# Minibinder mutations against a Verrucomicrobiaceae MarR family regulator

The binder covers a mostly helical surface of a DNA-binding MarR family transcriptional regulator from Verrucomicrobiaceae. A cluster of arginines lies at one end of this surface, next to a nonpolar stretch of alanine, valine and proline. The binder, a minibinder of 81 residues, faces it with its third and fourth helices.

Target sequence: MDPSDHLPQHVAWRLFLTVHALAVRGIDQGLRDHAPLSLDDYDVLLTLQEAPDGSLRMSELAEAVLLSNGGMTRRVARLLEKGYLKKTQSLDDARVFRVGLTRRGRRALEASWVAYRPLIESHFATHLSDAEARQFGEWMQRLLDHLGGPAHRGLLERQVTDAPQSPA

Starting binder sequence: SELLEEIRETLEELRERDPRFREKFGSLDLDELIEKSQDMAIRGYEVSEEVAEIDEEKGDEIFDLFMRAYEEIEKYQAENQ

The predicted pose of the binder on its target:
Amino acid sequence: MDPSDHLPQHVAWRLFLTVHALAVRGIDQGLRDHAPLSLDDYDVLLTLQEAPDGSLRMSELAEAVLLSNGGMTRRVARLLEKGYLKKTQSLDDARVFRVGLTRRGRRALEASWVAYRPLIESHFATHLSDAEARQFGEWMQRLLDHLGGPAHRGLLERQVTDAPQSPA
Amino acid sequence: SELLEEIRETLEELRERDPRFREKFGSLDLDELIEKSQDMAIRGYEVSEEVAEIDEEKGDEIFDLFMRAYEEIEKYQAENQ
């Protein structure tokens, strides 16, 4: 056995990968059972709510939620059909459109948070102390600073969560 | 609470004025919903969507009242756990 294959960093990667997959699967199932939105749909609507003017081009949205444009196209079409999203034509090119959140989408997002918050707690948050969560956040922000684009900078400093924004 | 009474009054007003609301909401028991706060939030959301199909502004109003009531109940339960 090569000792370098079992370095603590490689063990940590395998654990991170496994915990992420299991938590996402369990949380998504809980949302599908108890909320209007699946986890992936929640991510799309939240991302649009967080956008500076409340809308994004399809390519920007796909990049922000890390879906391919093809996968995003089908998801957006379904969310448009449900009335959660609306589209407008880009001023630059009539073949390019932007998507934004509707009032119905806002309600669905907020209602889904009711189920999502306790699912985050049961699958993740209650298993860490405050100190452990802060340390984990520092590790994750360091990795994000290396890996991520502008949309994911400063999450720890800004204390960003998946809670939806309250209306004014 | 005042929020739950406001919800009750709003639903009763709509029920009196619109036969579609009367048919849909004739059996809603708001007092029962209080005991099941998580059920209240999702049932309140479902009610608000039905209202919004007829009058979106009233749908928004009812939804916001249900969510505020849910938050008040959650705060009370957290303080008394």

All structures and effects on binding described here come from computation, not experiment. Each design is compared with the parent, meaning the best design up to that point.

## A41L and E49I

In the binder's third helix, Ala41 rests against the target's Val114, and Glu49 forms salt bridges with its Arg104 and Arg107. Were the binder to take on A41L and E49I, the predicted result would be a large loss of binding. The variant has no reliable pose, and the parent stays. Leucine may crowd Val114 and isoleucine cannot pair with arginine, but their effects cannot be separated.

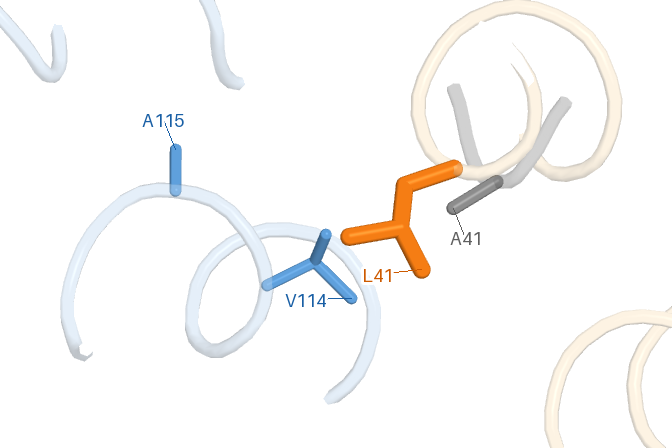
A41L near target Val114 and Ala115, overlaid on the parent's pose, with the old side chain gray, the new one orange and target residues blue. Dashes in these pictures mark polar contacts in a single prediction; a bond that most other predictions lack is treated as absent in the text.

## E57D

Glu57, in the binder's fourth helix, pairs with the target's Arg103. Once E57D is adopted, the binder is predicted to bind more tightly, and this design becomes the parent. Asp57 keeps the salt bridge, while binder Glu56 gains one with target Arg107. The shorter acid may let the neighboring charges settle into a better arrangement.

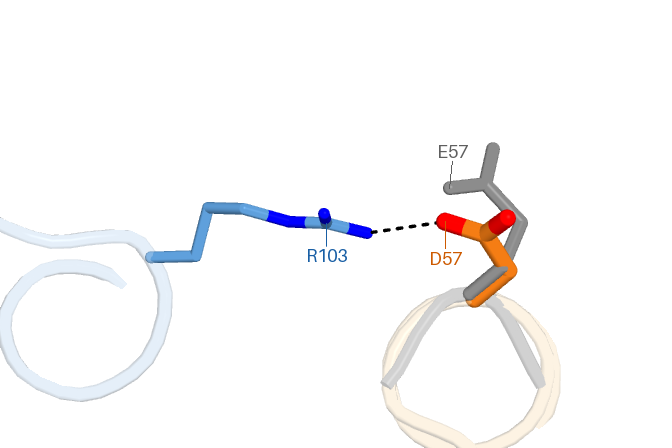
E57D beside target Arg103.

## E49H and E56K

Binder Glu49 pairs with target Arg104 and Arg107, and binder Glu56 with Arg103 and Arg107. The variant carrying E49H and E56K is predicted to associate far less readily than the parent and is dropped. No dependable pose emerges. Removing both acids and placing a lysine among arginines probably turns attraction into repulsion.

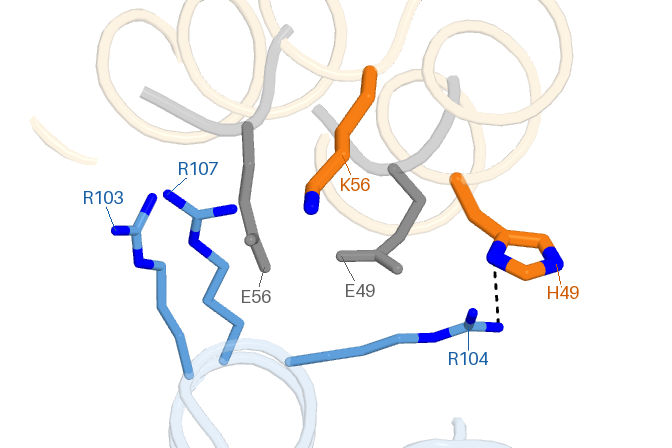
E49H and E56K with target Arg103, Arg104 and Arg107.

## D60P

Asp60, within the binder's fourth helix, bridges to target Arg103 and Arg107. D60P is predicted to be strongly affinity-lowering and is set aside. The model cannot place the binder with confidence. Proline removes the charge and lacks the backbone NH that a helix needs, so lost pairing and distortion could both contribute.

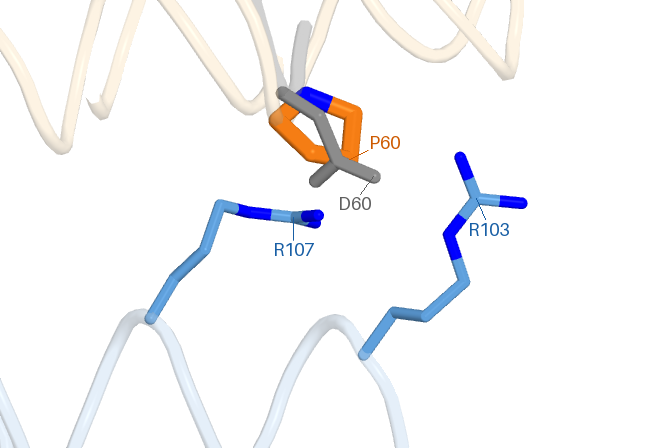
D60P near target Arg103 and Arg107, overlaid on the parent's pose.

## Q38E

Gln38, in the binder's third helix, hydrogen-bonds to the backbone of target Val114. If Q38E were made, predicted binding would be about the same, so the parent stays. Glu38 has no stable target contact, while binder Ile42 now packs against target Pro36. The hydrogen bond may be worth little, or the new packing may offset its loss.

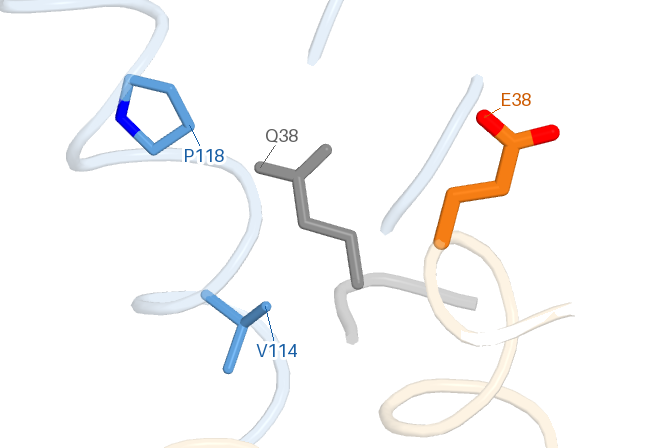
Q38E with target Val114 and Pro118.

## Y45W, E49D and F63Q

Binder Tyr45 lies against target Pro36, Arg107, Ala108 and Ala111, and Glu49 pairs with Arg104 and Arg107. From the binder's fourth helix, Phe63 packs against Arg107, Glu110 and Ala111. Were the binder to take on Y45W, E49D and F63Q, the expected result would be a loss of binding, so none is kept.

Trp45 retains the tyrosine's partners, but Asp49 reaches only Arg104. Gln63 touches Arg107 and hydrogen-bonds to its backbone, giving up Glu110 and Ala111. Binder Ile42 picks up target Ala35. The shorter acid and the missing phenyl ring are both plausible causes.

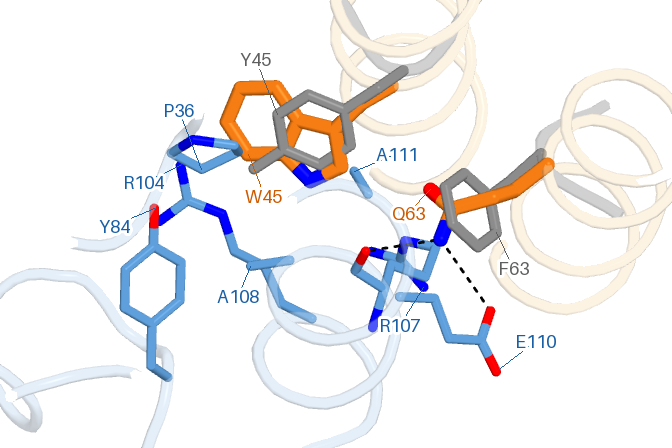
Y45W and F63Q among target Pro36, Tyr84, Arg104, Arg107, Ala108, Glu110 and Ala111.

## A41E and D60H

Binder Ala41 touches target Val114, and Asp60 pairs with target Arg103 and Arg107. Once A41E and D60H are adopted, the binder is predicted to bind far more loosely, and the parent stands. Its placement becomes uncertain. Glutamate brings charge to a nonpolar contact, while histidine takes it away from the arginines, and either could be costly.

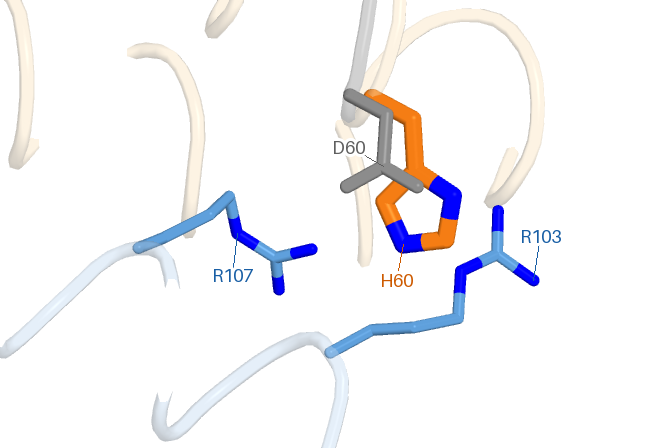
D60H near target Arg103 and Arg107, overlaid on the parent's pose.

## E71R

Glu71, in the binder's fourth helix, has no lasting contact with the target. The E71R variant is predicted to associate more readily and becomes the parent. Arg71 only grazes target Glu110 and Ser166, but binder Asp64 now bridges to target Arg106, and binder Glu74 to target Arg117. Reversing the charge may ease repulsion near Glu110 and help the helix settle.

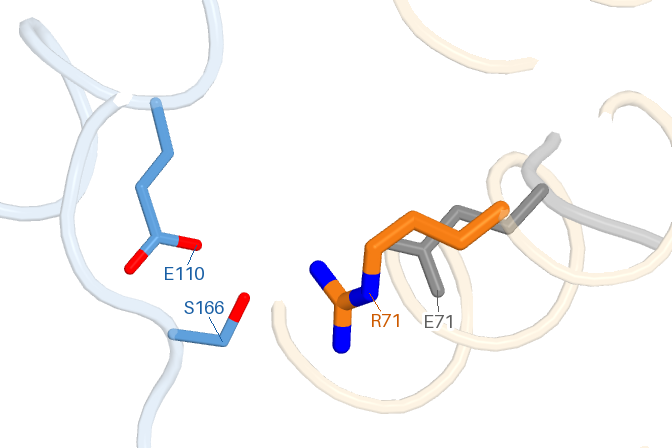
E71R with target Glu110 and Ser166.

## A41Q, E49R and R71M

Binder Ala41 sits against target Val114, Glu49 pairs with Arg104 and Arg107, and Arg71 brushes Glu110 and Ser166. Together, A41Q, E49R and R71M are predicted to be strongly affinity-lowering and are discarded. No convincing pose is found. An arginine facing arginines is a likely problem, though the larger residue at 41 and the lost charge at 71 may add to it.

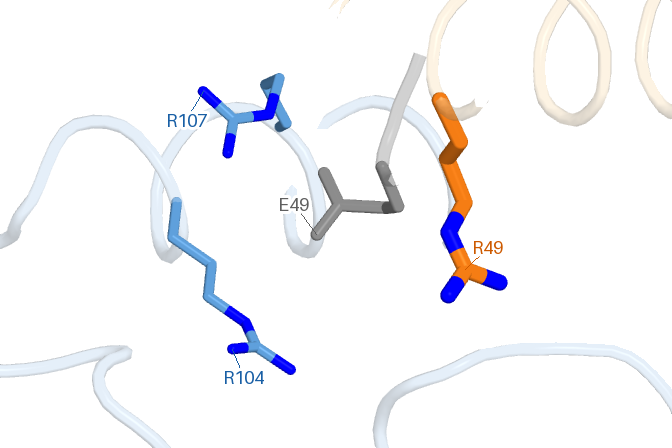
E49R near target Arg104 and Arg107, overlaid on the parent's pose.

## K36N

Lys36, in the binder's third helix, makes no steady target contact. If K36N were made, predicted binding would be essentially untouched, and the parent is retained. Asn36 also stays clear of the target, which probably explains the indifference.

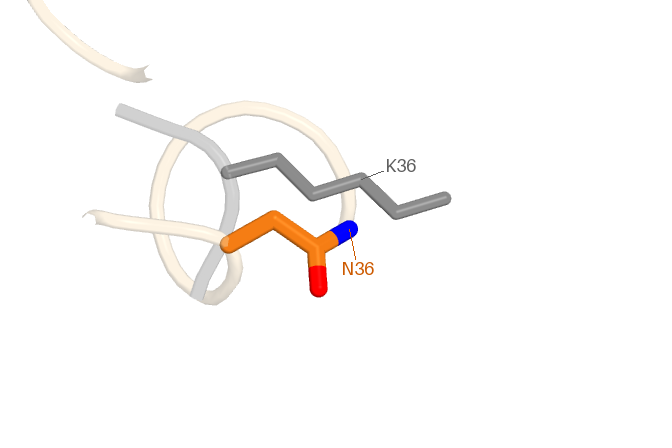
K36N, with the parent overlaid on the variant's pose and no target residue close enough to draw.

## A41V and D60N

Binder Ala41 meets target Val114, and in this parent Asp60 pairs with target Arg103, Arg106 and Arg107. Were the binder to take on A41V and D60N, the predicted result would be a large loss of binding, so the parent stays. The pose is unreliable. Asparagine keeps aspartate's shape without its charge, suggesting that the charge matters, but branched valine could also fit poorly at 41.

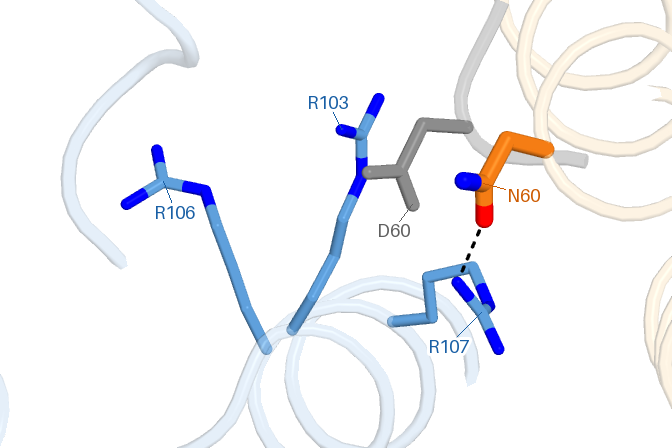
D60N with target Arg103, Arg106 and Arg107.

## Q38L and E56Q

Binder Gln38 now packs against target Val114, while Glu56 lies along target Arg103 and pairs with it and Arg107. Once Q38L and E56Q are adopted, the binder is expected to bind far more loosely, and neither is kept. The model finds no trustworthy pose. Losing the charge at 56 is a plausible cause, although leucine at 38 is not tested alone.

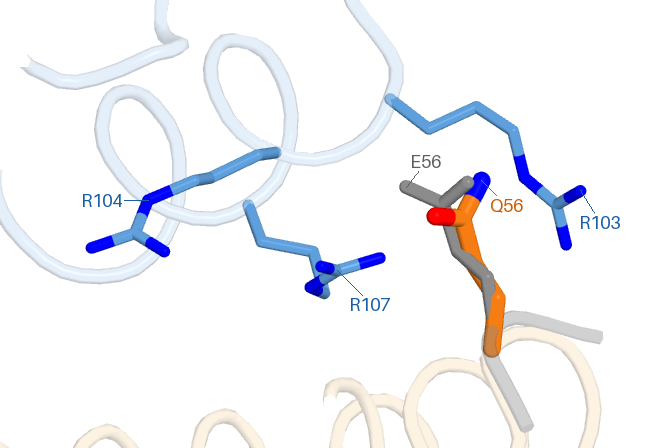
E56Q with target Arg103, Arg104 and Arg107.

## I54E and E61A

Neither Ile54, in the binder's third helix, nor Glu61, in its fourth, holds a steady target contact. The variant with I54E and E61A is predicted to associate more readily and takes over as the parent. Neither new residue engages the target, so the contacts do not explain the gain.

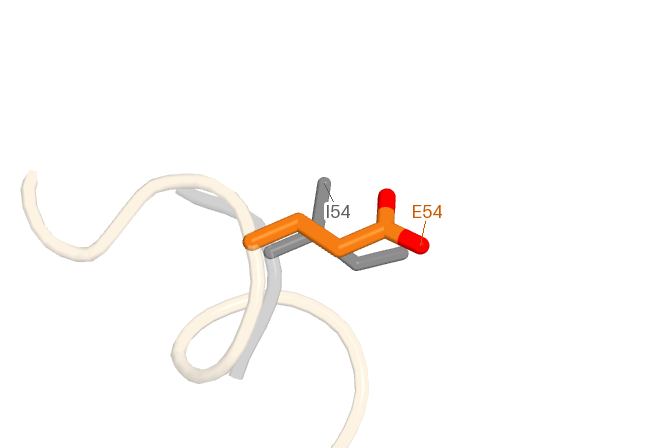
I54E, with no target residue close enough to draw.

## Y45H and Y70R

Binder Tyr45 covers target Pro36, Arg107, Ala108 and Ala111, and Tyr70, in the fourth helix, packs against target Val114. The combination of Y45H and Y70R is predicted to be strongly affinity-lowering and is not carried forward. His45 keeps only Pro36 and Ala111, Arg70 still touches Val114, and binder Gln38 shifts from Val114 to target His34. Smaller or more polar replacements for the tyrosine rings probably cover this nonpolar stretch less well.

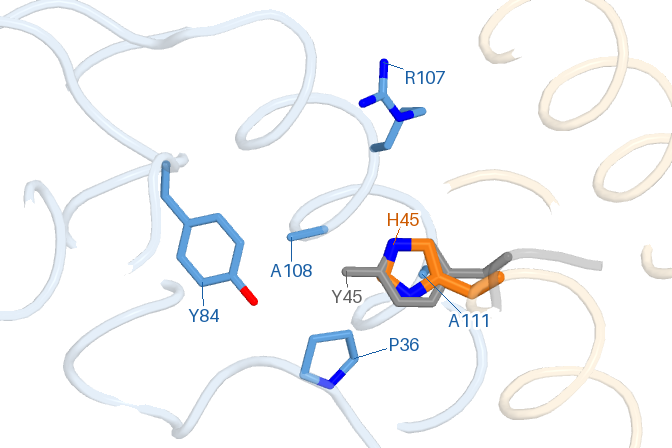
Y45H among target Pro36, Tyr84, Arg107, Ala108 and Ala111.

## I34A, I42L and I62V

Binder Ile34 and Ile62, in the third and fourth helices, have no steady target contact, while Ile42 lightly touches target His34 and Ala111. If I34A, I42L and I62V were made, binding would be expected to change little, so the parent stays. Leu42 packs against Ala111, and the other two remain off the interface. Any gain at 42 may be small, or offset by the trimmed side chains.

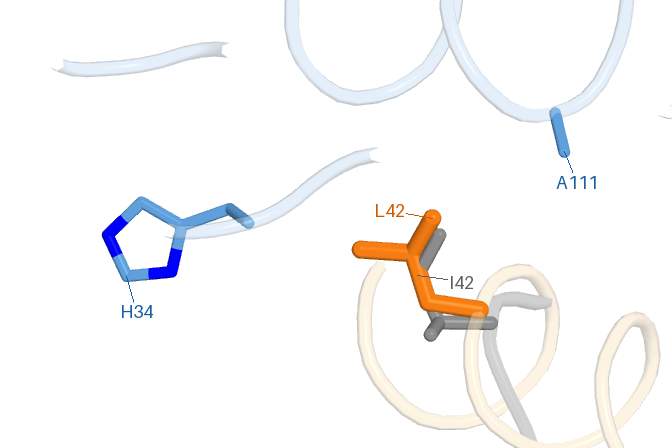
I42L with target His34 and Ala111.

## A52M

Ala52, in the binder's third helix, just grazes target Arg107. Were the binder to take on A52M, the predicted result would be a large loss of binding, and the alanine is retained. Met52 packs against Arg107 and binder Gln38 gains target Pro118. However, binder Glu56 loses its packing against Arg103 and its bridge to Arg107, and Asp57 loses its bridge to Arg103. The added bulk seems to disrupt the charge network.

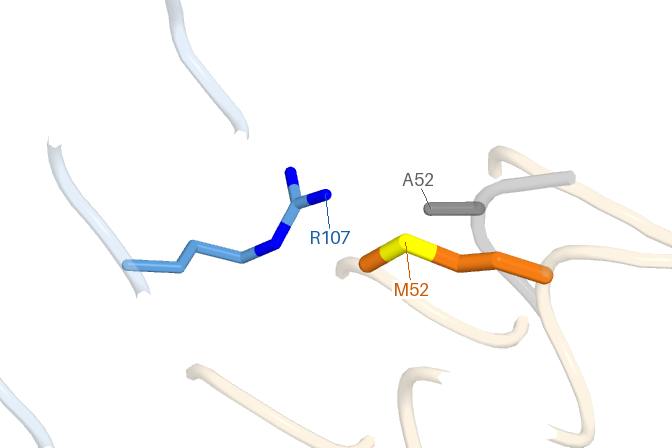
A52M beside target Arg107.

## F66W

Phe66, in the binder's fourth helix, has no regular contact with the target. Once F66W is adopted, the binder is predicted to bind more loosely, so the parent stands. Trp66 makes no steady contact either, and binder Gln38 loses its packing against target Val114. In this parent, the larger ring may shift the binder's helices.

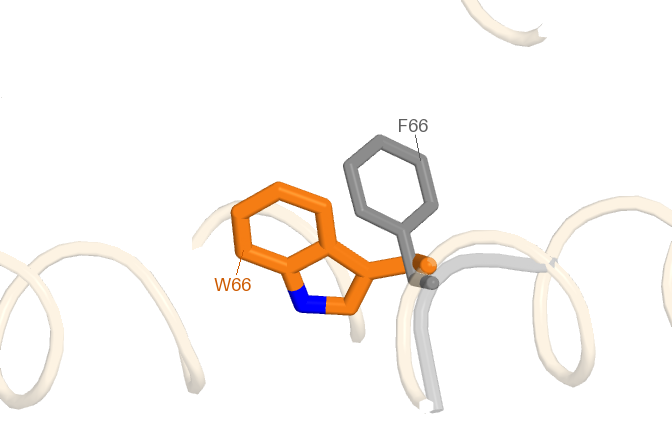
F66W, with no target residue close enough to draw.

## E16R, I42L and F66W

Glu16, in the binder's first helix, and Phe66 have no steady target contact, and Ile42 skims target His34 and Ala111. The variant with E16R, I42L and F66W is predicted to associate more readily and replaces the parent.

Leu42 packs against target Val114, while Arg16 and Trp66 stay off the interface. Binder Arg71 gains a salt bridge with target Glu110, and binder Glu74 packs against target Arg117. F66W alone is unfavorable and I42L earlier belongs to a neutral set, so the effects appear to depend on context and no single mutation earns the credit.

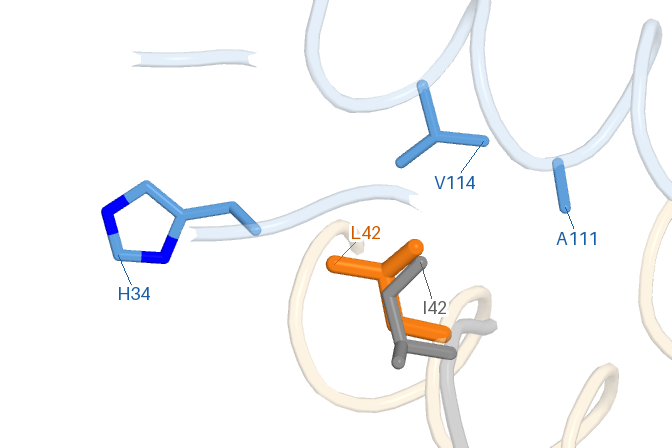
I42L with target His34, Ala111 and Val114.

## The resulting design

This last design is the best overall, with a confidently modelled interface and far better predicted binding than the start. It carries E16R, I42L, I54E, E57D, E61A, F66W and E71R.

Final binder sequence: SELLEEIRETLEELRRRDPRFREKFGSLDLDELIEKSQDMALRGYEVSEEVAEEDEDKGDAIFDLWMRAYREIEKYQAENQ

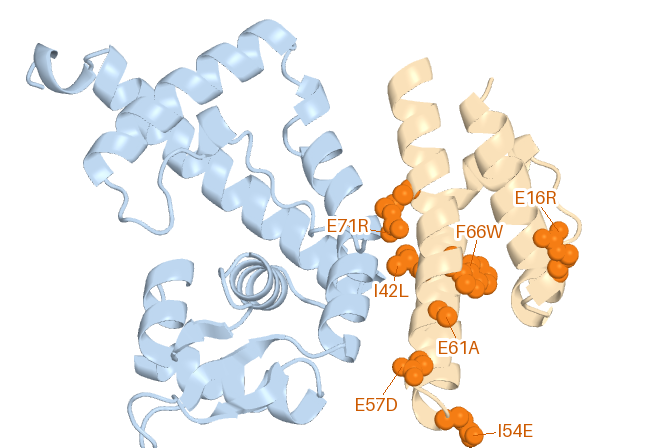
The final complex, with the target pale blue, the binder pale orange and side chains that differ from the start as orange spheres.

## What the target wants

The predictions favor acids facing the target's Arg103, Arg104, Arg106 and Arg107: glutamate at binder positions 49 and 56, and aspartate at 57, 60 and 64. Length matters too, since the shorter acid is preferred at 57 but misses Arg107 at 49. Further along, binder Arg71 and Glu74 complement target Glu110 and Arg117.

On the nonpolar stretch, the predictions favor aromatic rings at binder positions 45, 63 and 70. Tyr45 and Phe63 cover the area around target Arg107 and Ala111, while Tyr70 joins Gln38, Ala41, Leu42 and Met67 around target Val114.

The changes to avoid are neutralizing or reversing the acids at 49, 56 and 60, putting proline in the fourth helix, and adding bulk at 52. Alanine also looks safest at 41. The evidence for 41, 49, 56 and the aromatic positions comes from combined mutations, so those preferences are less certain.